The target was a DUF4430 domain-containing protein from Candidatus Magasanikbacteria, or possibly one domain of it: MRVPRLLTLTLLILTFMGAGCSKPAAEVSYTYSVNIVTAVDQRDTRVAALQQEEVMMDELLHAVGIQSVAQPRGEEVVLTSFNNVIATKSKTWHLYINNTLTPLTQLEHMPVRASDTIEWKYESQ

The starting binder was an antibody Fv, made of a heavy-chain and a light-chain variable domain: VH: QVQLQQPGAELVKPGASVKLSCKASGYITSKDYIHWVKQRPGHGLEWIGEINLYRGWANYNEKIQKKATLTADKSSSTAFMQLSSLTSEDSAVYYCARYDRDTQNYVWGAGTTVTVSS VL: DILLTQSPAILSVSPGERVSFSCRASQSIESYLHWYQQRTNGSPRLLIKYATQSVSGIPSRFSGSGSGTDFTLSINSVESEDIANYYCQQSYAILDTFGSGTKLEIK

A model of the two together, with the target as the first chain:
């Protein structure tokens, strides 16, 4: 059973009375991009605007409409499917963050930032 | 020829634990997994999980309540399955199986019959 | 995980009849489907590999067909020694799975 990560966020805007009041904090929006590569010339880029500069990978994937299924394997996980494409014995999903192959851990505990280059590749293993 | 050796029977009491062994003959590599399969009398084969003999990595069937803990001893080429909190529903034959990549075929052990009785 | 659905749960036929066992996958597994026989008190025995390929030492009355999601094991003339449970198993996905089985009974 997955624990829902839906957090109720309350943005408290303090309005200052008096001279020298700063503007209320603007609502900050961070653009995340997720690249999905299934072949050398097949790339799909999905974009979401979120209110946090850092989110967990499962939150980001949910925001861009990507479903994934994973099972524990020691300290890491094995993805059995990603974006409705199953991992097989010959091809599987790999995660690259800032062009670096990143070991898969539980996605709900994997922080990512809007400044990161995020790429999921379906490739031979 | 690859073979898997399992003890024939285990008689245990409800609430106890039992540790089943599966000894593989031959050379093991980082690609060798031992699968564990449960079969109650009159029922089909239920995949419990798998363990890599070399690395000790285990994967379990998500669709059933976890009763098993898989371990491996690389030096003896032996996989172990510990079943805990035994009930009468755990009375079954437990098979181990190894995928042989050269023959593209599973080799099965003879199975261990676990009887849980008070 | 890939779900393998076997039907029917029990087949009851007379000796010499042709029988067919069905296995349906929840998504395409191409031809990565294998058939096993298990007699009472015996270990599973591989009958057909990769949906249609024969296995050394298995009687020629056993054959397999299908690809994708629908697979069939056939015995063209059932013998009394064929009384057993029959299981399909897929090796396409990263994790293997087994079907629930079909029991063959001889009238």
């Amino acid at each position: 059973m997955r624990v829902p990560r839906l957090l109720t966020l309350t943005l408290l805007i303090l309005t200052f009375m008096g001279a020298g009041c700063s503007k209320p904090a603007a609502e900050v929006s961070y653009t995340y991009s997720v690249n999905i590569v299934t072949a050398v010339d097949q790339r799909d880029t999905r974009v979401a605007a979120l209110q946090q500069e850092e989110v967990m990978m499962d939150e980001l994937l949910h925001a861009v409409g990507i479903q994934s299924v994973a099972q524990p394997r020691g300290e890491e996980v094995v993805l059995t499917s990603f974006n409705n494409v199953i991992a097989t014995k010959s091809k599987t999903w790999h995660l690259y963050i800032n062009n670096t192959l990143t070991p898969l851990t539980q996605l709900e505990h994997m922080p990512v930032r809007a400044s990161d280059t995020i790429e999921w590749k379906y490739e031979s293993q | 020829q690859v073979q898997l050796q399992q003890p024939g029977a285990e008689l245990v009491k409800p609430g106890a634990s039992v540790k089943l062994s599966c000894k593989a003959s031959g050379y093991i590599t980082s690609k060798d997994y031992i699968h564990w399969v449960k079969q109650r009398p009159g029922h089909g084969l239920e995949w419990i999980g798998e363990i890599n003999l070399y690395r000790g990595w285990a994967n379990y069937n998500e669709k059933i309540q976890k009763k098993a803990t898989l371990t491996a001893d690389k030096s003896s080429s032996t996989a172990f399955m510990q079943l805990s909190s035994l009930t009468s529903e755990d009375s079954a034959v437990y098979y181990c199986a190894r995928y042989d990549r050269d023959t593209q075929n599973y080799v099965w052990g003879a199975g261990t019959t676990v009887t849980v009785s008070s | 995980d890939i779900l393998l659905t076997q039907s029917p749960a029990i087949l009851s036929v007379s000796p010499g009849e042709r029988v067919s066992f069905s296995c349906r996958a929840s998504q395409s597994i191409e031809s990565y489907l294998h058939w096993y026989q298990q007699r009472t008190n015996g270990s599973p025995r591989l009958l057909i590999k990769y949906a249609t390929q024969s296995v050394s030492g298995i009687p020629s009355r056993f054959s397999g067909s299908g690809s994708g999601t629908d697979f069939t094991l056939s015995i063209n003339s059932v013998e009394s020694e064929d009384i057993a449970n029959y299981y399909c198993q897929q090796s396409y996905a990263i994790l293997d799975t087994f079907g629930s089985g079909t029991k063959l009974e001889i009238k």

The site comprised the target's strand residues V69, Q71, R73, V78, L79 and T80, along with loop residues I86, A87, T88 and K89. It offered two long, positively charged side chains among a mix of polar and hydrophobic ones. Numbering here runs sequentially along each chain and follows no antibody scheme.

All the structures and binding changes below were computed, and none was observed in an experiment. Each variant was built on, and compared with, the best design so far, called the parent. The first parent was the starting antibody, which could not be placed on the target with confidence.

The first mutation, light-chain D96->R, replaced a short acidic side chain in CDR-L3 with a long basic one. With no reliable pose for the parent, the aspartate had no known contacts. With arginine in place, the binder was predicted to bind worse, and it still lacked a dependable pose. An added positive charge may have been unwelcome at a site that already held an arginine and a lysine, though no contacts were available to support that idea.

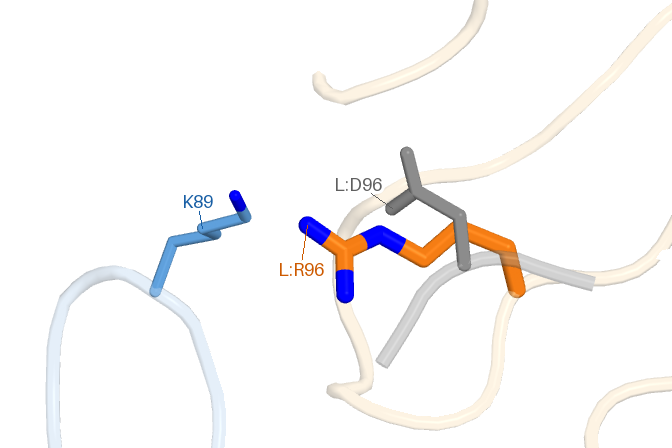
Light-chain D96->R with target K89, showing the old side chain in gray, the new one in orange and the target in blue. These views use one predicted model apiece and draw its polar contacts as dashes; the text goes by what most predictions agree on, which may be fewer bonds.

Light-chain D96->T put a small, neutral, branched residue at the same position. This variant was expected to bind less tightly than the parent, and its placement also remained uncertain. Both replacements had removed a negative charge, which hinted that the acid itself was useful. D96 stayed.

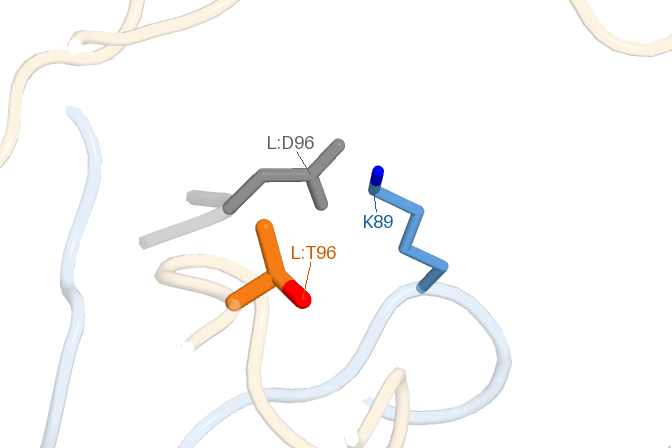
Light-chain D96->T, shown with target K89.

Light-chain I94->L, also in CDR-L3, kept the size and hydrophobicity of the side chain but moved its branch one carbon away from the backbone. The isoleucine had no contacts that could be trusted. In the model, the target found this variant a tighter partner, and a confident pose appeared.

L94 packed against target A87 and made a backbone-to-backbone hydrogen bond with it, while a further hydrogen bond involving backbone linked it to target K89. Isoleucine's branch crowds its own main chain, so leucine may have let CDR-L3 lie more comfortably along the target's loop. This variant became the parent.

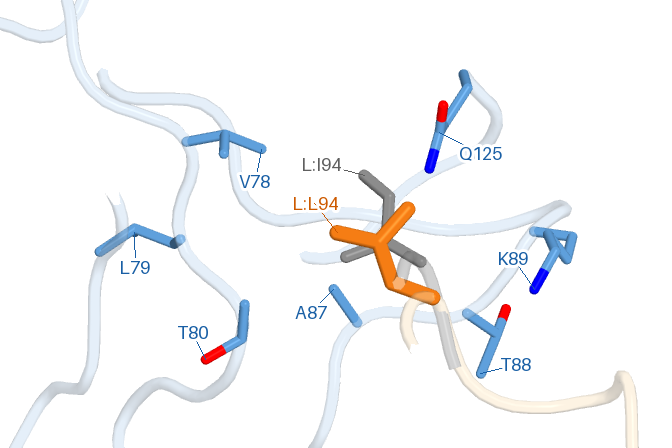
Light-chain I94->L, with target residues including T80, A87, T88 and K89.

In CDR-H2, heavy-chain W57 packed against target R73. The mutation W57->F kept an aromatic side chain there but made it smaller. Predicted binding became far weaker, and the confident pose was lost. Tryptophan offers a broad, electron-rich face that suits an arginine side chain, and phenylalanine's single ring probably could not replace it.

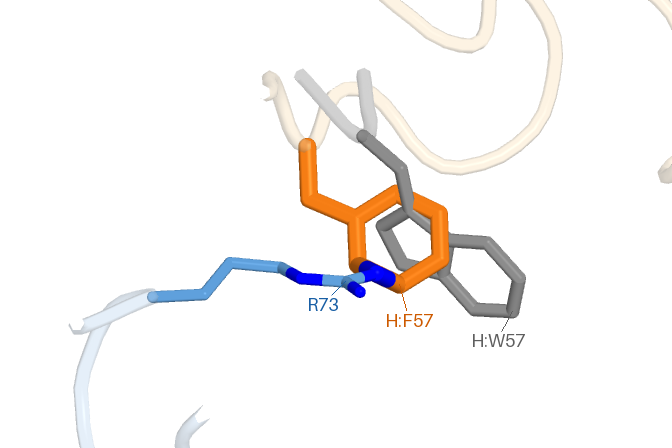
Heavy-chain W57->F, shown with target R73.

Light-chain L94->Y put a large aromatic residue in place of the leucine that touched target A87 and hydrogen bonded to A87 and K89. Computed affinity turned out much lower, with no reliable pose. Tyrosine has the same backbone atoms to offer, so the trouble presumably lay in fitting its rigid ring where the two loops ran close together.

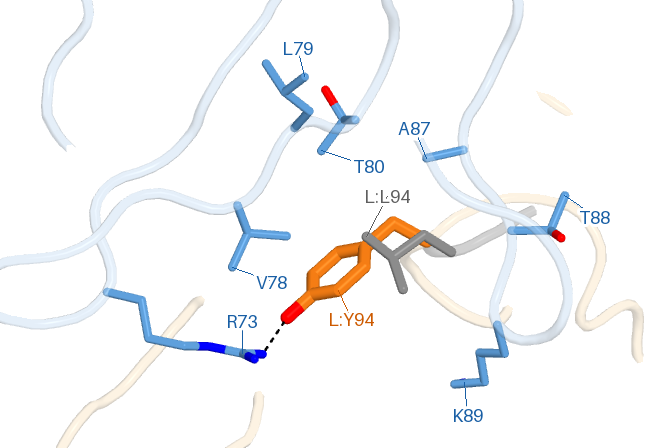
Light-chain L94->Y, with target residues including R73, T80, A87, T88 and K89.

Heavy-chain N59, in CDR-H2, only grazed target Q71, R73 and V78. The mutation N59->E lengthened it and gave it a negative charge. Modelled affinity moved downward, and the variant could not be docked with confidence. A nearby arginine evidently did not guarantee a benefit from an acid. The glutamate may have been too long or costly to bury, but without a pose the cause remained open.

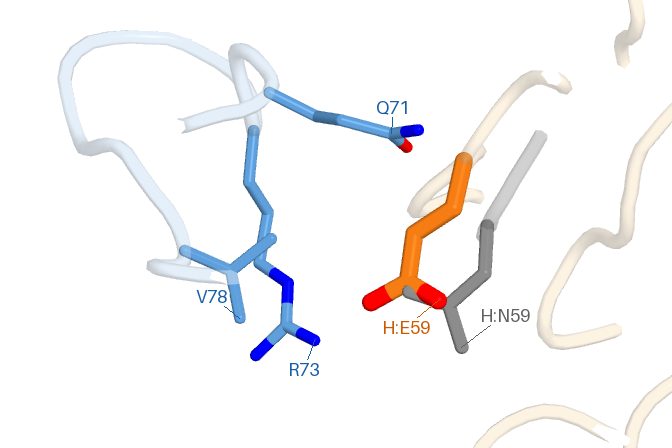
Heavy-chain N59->E laid onto the parent's pose, with target Q71, R73 and V78.

Heavy-chain D100->N removed a negative charge from CDR-H3 while keeping nearly the same shape. The aspartate had made no consistent contact with the target. With this mutation, the binder was predicted to bind far better.

The asparagine made no consistent contact either, and the changes appeared elsewhere. Heavy-chain N59 now hydrogen bonded to target R73, and heavy-chain E62 to target Q71. Heavy-chain R101 also came close to target K89, a pairing of like charges that would not normally help. The effect therefore seemed indirect, perhaps a shift in CDR-H3 that let the whole antibody seat differently. This variant, carrying light-chain L94 and heavy-chain N100, became the parent.

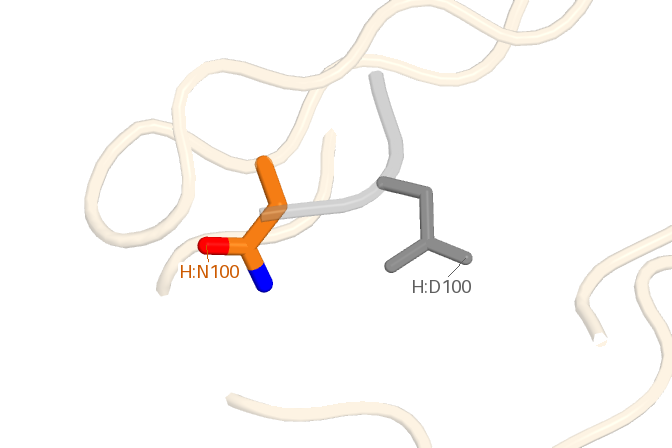
Heavy-chain D100->N, with the previous binder laid onto the new pose and no target residue close enough to draw.

Further along CDR-H3, heavy-chain Q104->K added a positive charge at another position without lasting target contacts. The variant was expected to bind about as well as the parent. The lysine did not engage the target either, and probably sat too far away for its charge to matter. The mutation was not carried forward.

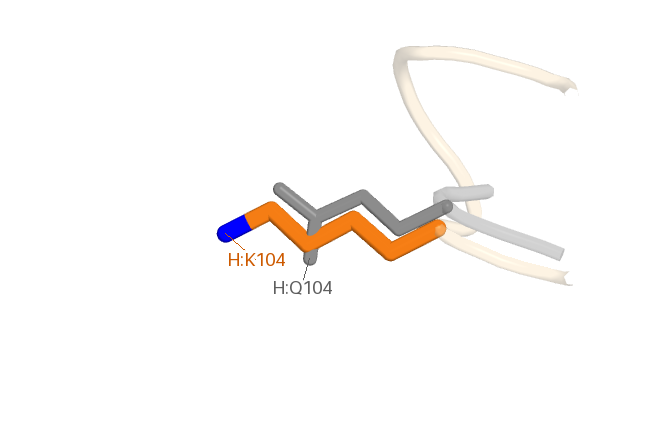
Heavy-chain Q104->K, with no target residue near enough to show.

In the current parent, light-chain L94 packed against target T88 as well as A87, and it retained its hydrogen bonds to A87 and K89. L94->Q substituted a polar side chain of broadly similar size. The model made this variant a much looser partner for the target, with no trustworthy pose. The methyl groups of A87 and T88 probably favored a hydrophobic neighbor over an amide that would have to shed water to sit there.

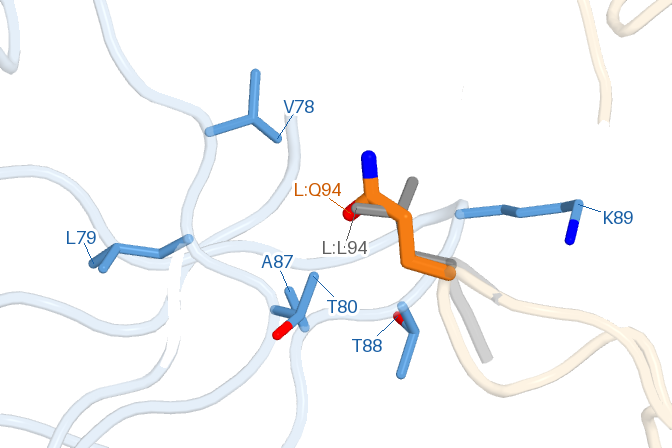
Light-chain L94->Q, with target residues including T80, A87, T88 and K89.

Heavy-chain W57->E exchanged the tryptophan resting on target R73 for a residue of opposite charge to that arginine. The binder was predicted to hold the target less avidly. E57 did form a salt bridge with R73 and still packed against it, while light-chain Q27 lost its contact with target I86. An exposed salt bridge competes with water, and this one apparently did not repay the loss of the large ring. Together with the phenylalanine variant, it suggested that R73 was best served by a broad aromatic surface.

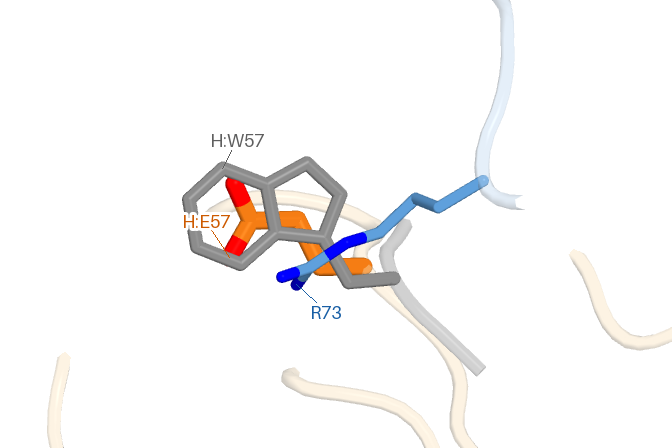
Heavy-chain W57->E, shown with target R73.

Heavy-chain S30->P introduced a rigid proline into CDR-H1, where the serine had no regular contact with the target. Computed affinity turned out essentially unchanged, and the parent was retained. The proline also stayed clear of the target. Light-chain Q27 again lost its packing on target I86, this time at no evident cost, so that contact was probably a minor one.

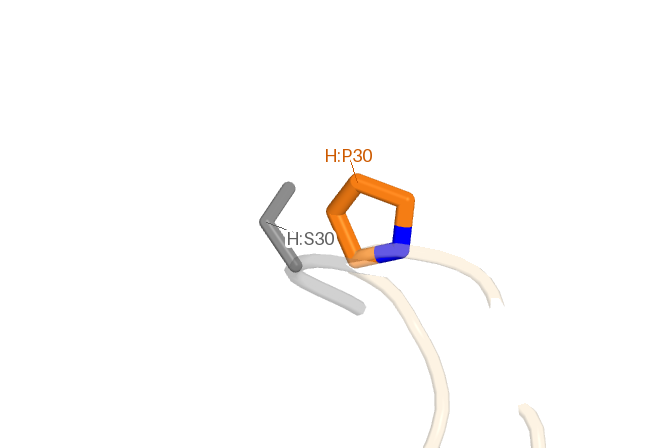
Heavy-chain S30->P, with no target residue within drawing range.

Light-chain L94->Y was then tried in the parent containing heavy-chain N100, where the leucine lay against both A87 and T88 of the target. Predicted affinity fell sharply, and the pose was no longer reliable. Tyrosine had now fared badly in two backgrounds, strengthening the inference that its ring did not fit here.

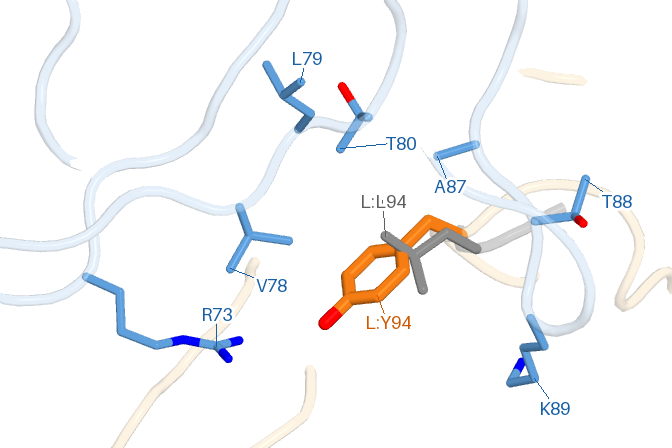
Light-chain L94->Y in the heavy-chain N100 background, with target residues including R73, T80, A87, T88 and K89.

Light-chain L94->I restored the starting residue in place of that same leucine, while keeping heavy-chain N100. With isoleucine back, the binder was predicted to bind worse, although it held a confident pose.

I94 kept the packing and backbone hydrogen bond with target A87, but it touched T80 instead of T88 and lost the hydrogen bond to K89. Heavy-chain R101 also no longer sat close to that lysine. Hydrophobicity alone was apparently not enough, and the position of the branch seemed to decide how fully CDR-L3 engaged the target's loop. Leucine stayed.

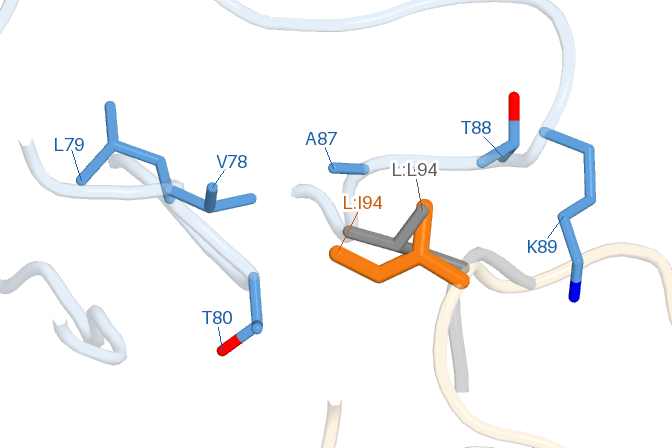
Light-chain L94->I, with target residues including T80, A87, T88 and K89.

Light-chain D96 formed a salt bridge with target K89 in the parent. D96->E kept the charge and extended it by one methylene group. This variant was expected to bind far less tightly.

E96 still made the salt bridge and also packed against K89, and heavy-chain E50 gained a salt bridge of its own to the lysine. Meanwhile heavy-chain R101 lost its packing and proximity to K89, and light-chain Q27 came off target I86. The contacts alone did not explain so large a predicted loss, though the longer acid may have disturbed the arrangement around the lysine. With the arginine and threonine results, this suggested that both charge and length mattered at this position.

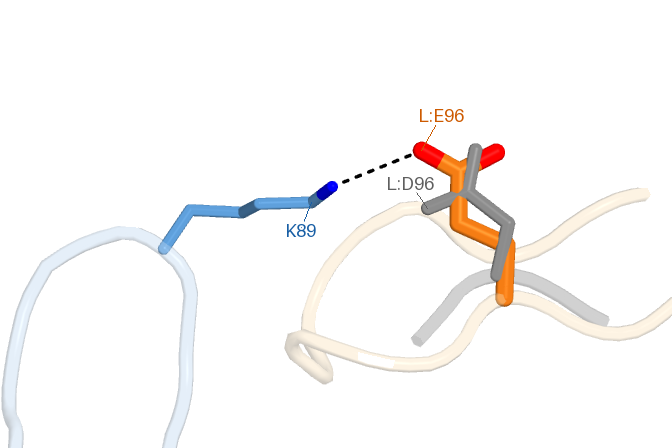
Light-chain D96->E, shown with target K89.

Light-chain Y92, in CDR-L3, packed against target T88 and made a backbone-to-backbone hydrogen bond with K89. Y92->T replaced its ring with a short, branched side chain. In the prediction, the target found this a far looser partner, and no confident pose remained. Threonine probably could not cover T88 as the ring had, and losing that support may have unsettled the backbone pairing too.

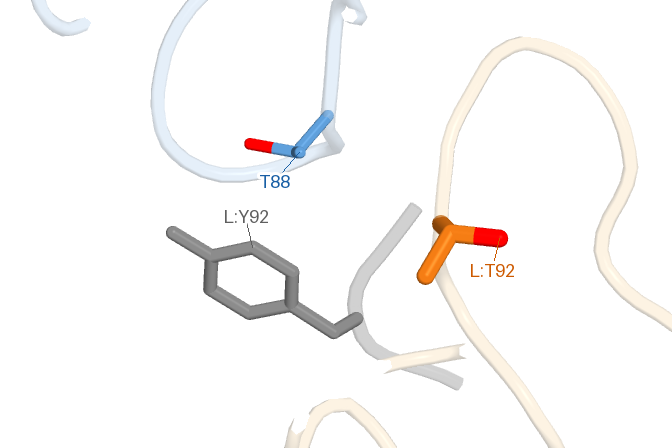
Light-chain Y92->T, shown with target T88.

Light-chain Y92->S replaced the same T88-contacting tyrosine with a smaller, unbranched residue. Modelled binding was much weaker, again without a dependable pose. Serine and threonine both retained a hydroxyl, yet neither could stand in for tyrosine, which pointed to the ring's bulk and reach as the likely requirement.

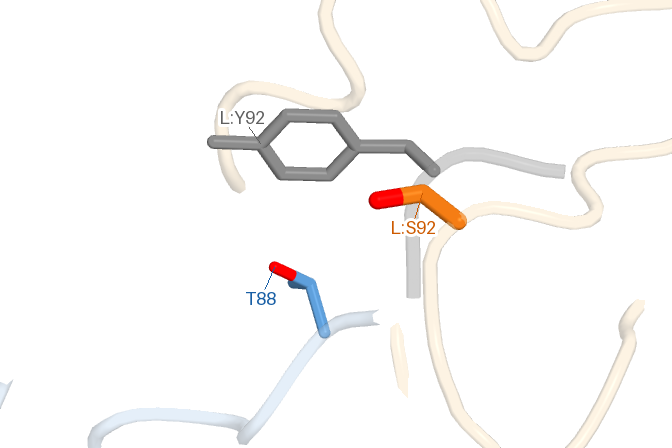
Light-chain Y92->S, shown with target T88.

The best design overall carried just light-chain I94->L and heavy-chain D100->N. It had a confident modelled interface and was predicted to bind far better than the starting antibody.

Its sequence was: VH: QVQLQQPGAELVKPGASVKLSCKASGYITSKDYIHWVKQRPGHGLEWIGEINLYRGWANYNEKIQKKATLTADKSSSTAFMQLSSLTSEDSAVYYCARYNRDTQNYVWGAGTTVTVSS VL: DILLTQSPAILSVSPGERVSFSCRASQSIESYLHWYQQRTNGSPRLLIKYATQSVSGIPSRFSGSGSGTDFTLSINSVESEDIANYYCQQSYALLDTFGSGTKLEIK

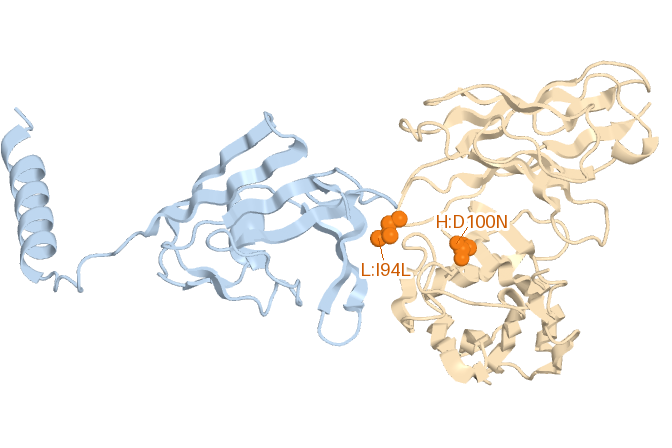
The final complex, with the target in pale blue, the binder in pale orange and the side chains that differ from the start as orange spheres.

The predictions favored a binder whose CDR-L3 lay closely along target A87, T88 and K89, with light-chain Y92, A93 and L94 making hydrogen bonds that involved backbone. The preferred light-chain side chains were a large aromatic at 92 to cover T88, leucine at 94 against A87 and T88, and a short acid at 96 to pair with K89. Light-chain L95 on target T80, and I2 and Q27 on target I86, completed that side of the interface.

On the heavy chain, the predictions favored tryptophan at 57 against target R73 and the neutral amide of N59 hydrogen bonding to the same arginine. Y60 and E62 hydrogen bonded to target Q71, E62 also engaged T80, and R101 packed on K89 despite the shared charge, though these positions were never varied. Asparagine was preferred to aspartate at heavy-chain 100 even without direct contact, while the mutations at heavy-chain 30 and 104 made little difference.

The changes to avoid, according to the model, were shrinking the aromatics at heavy-chain 57 or light-chain 92, putting a bulky, polar or beta-branched residue at light-chain 94, and removing or lengthening the acid at light-chain 96. Glutamates near target R73 were also disfavored. For all its positive charge, this site was predicted to reward close fit more than extra salt bridges.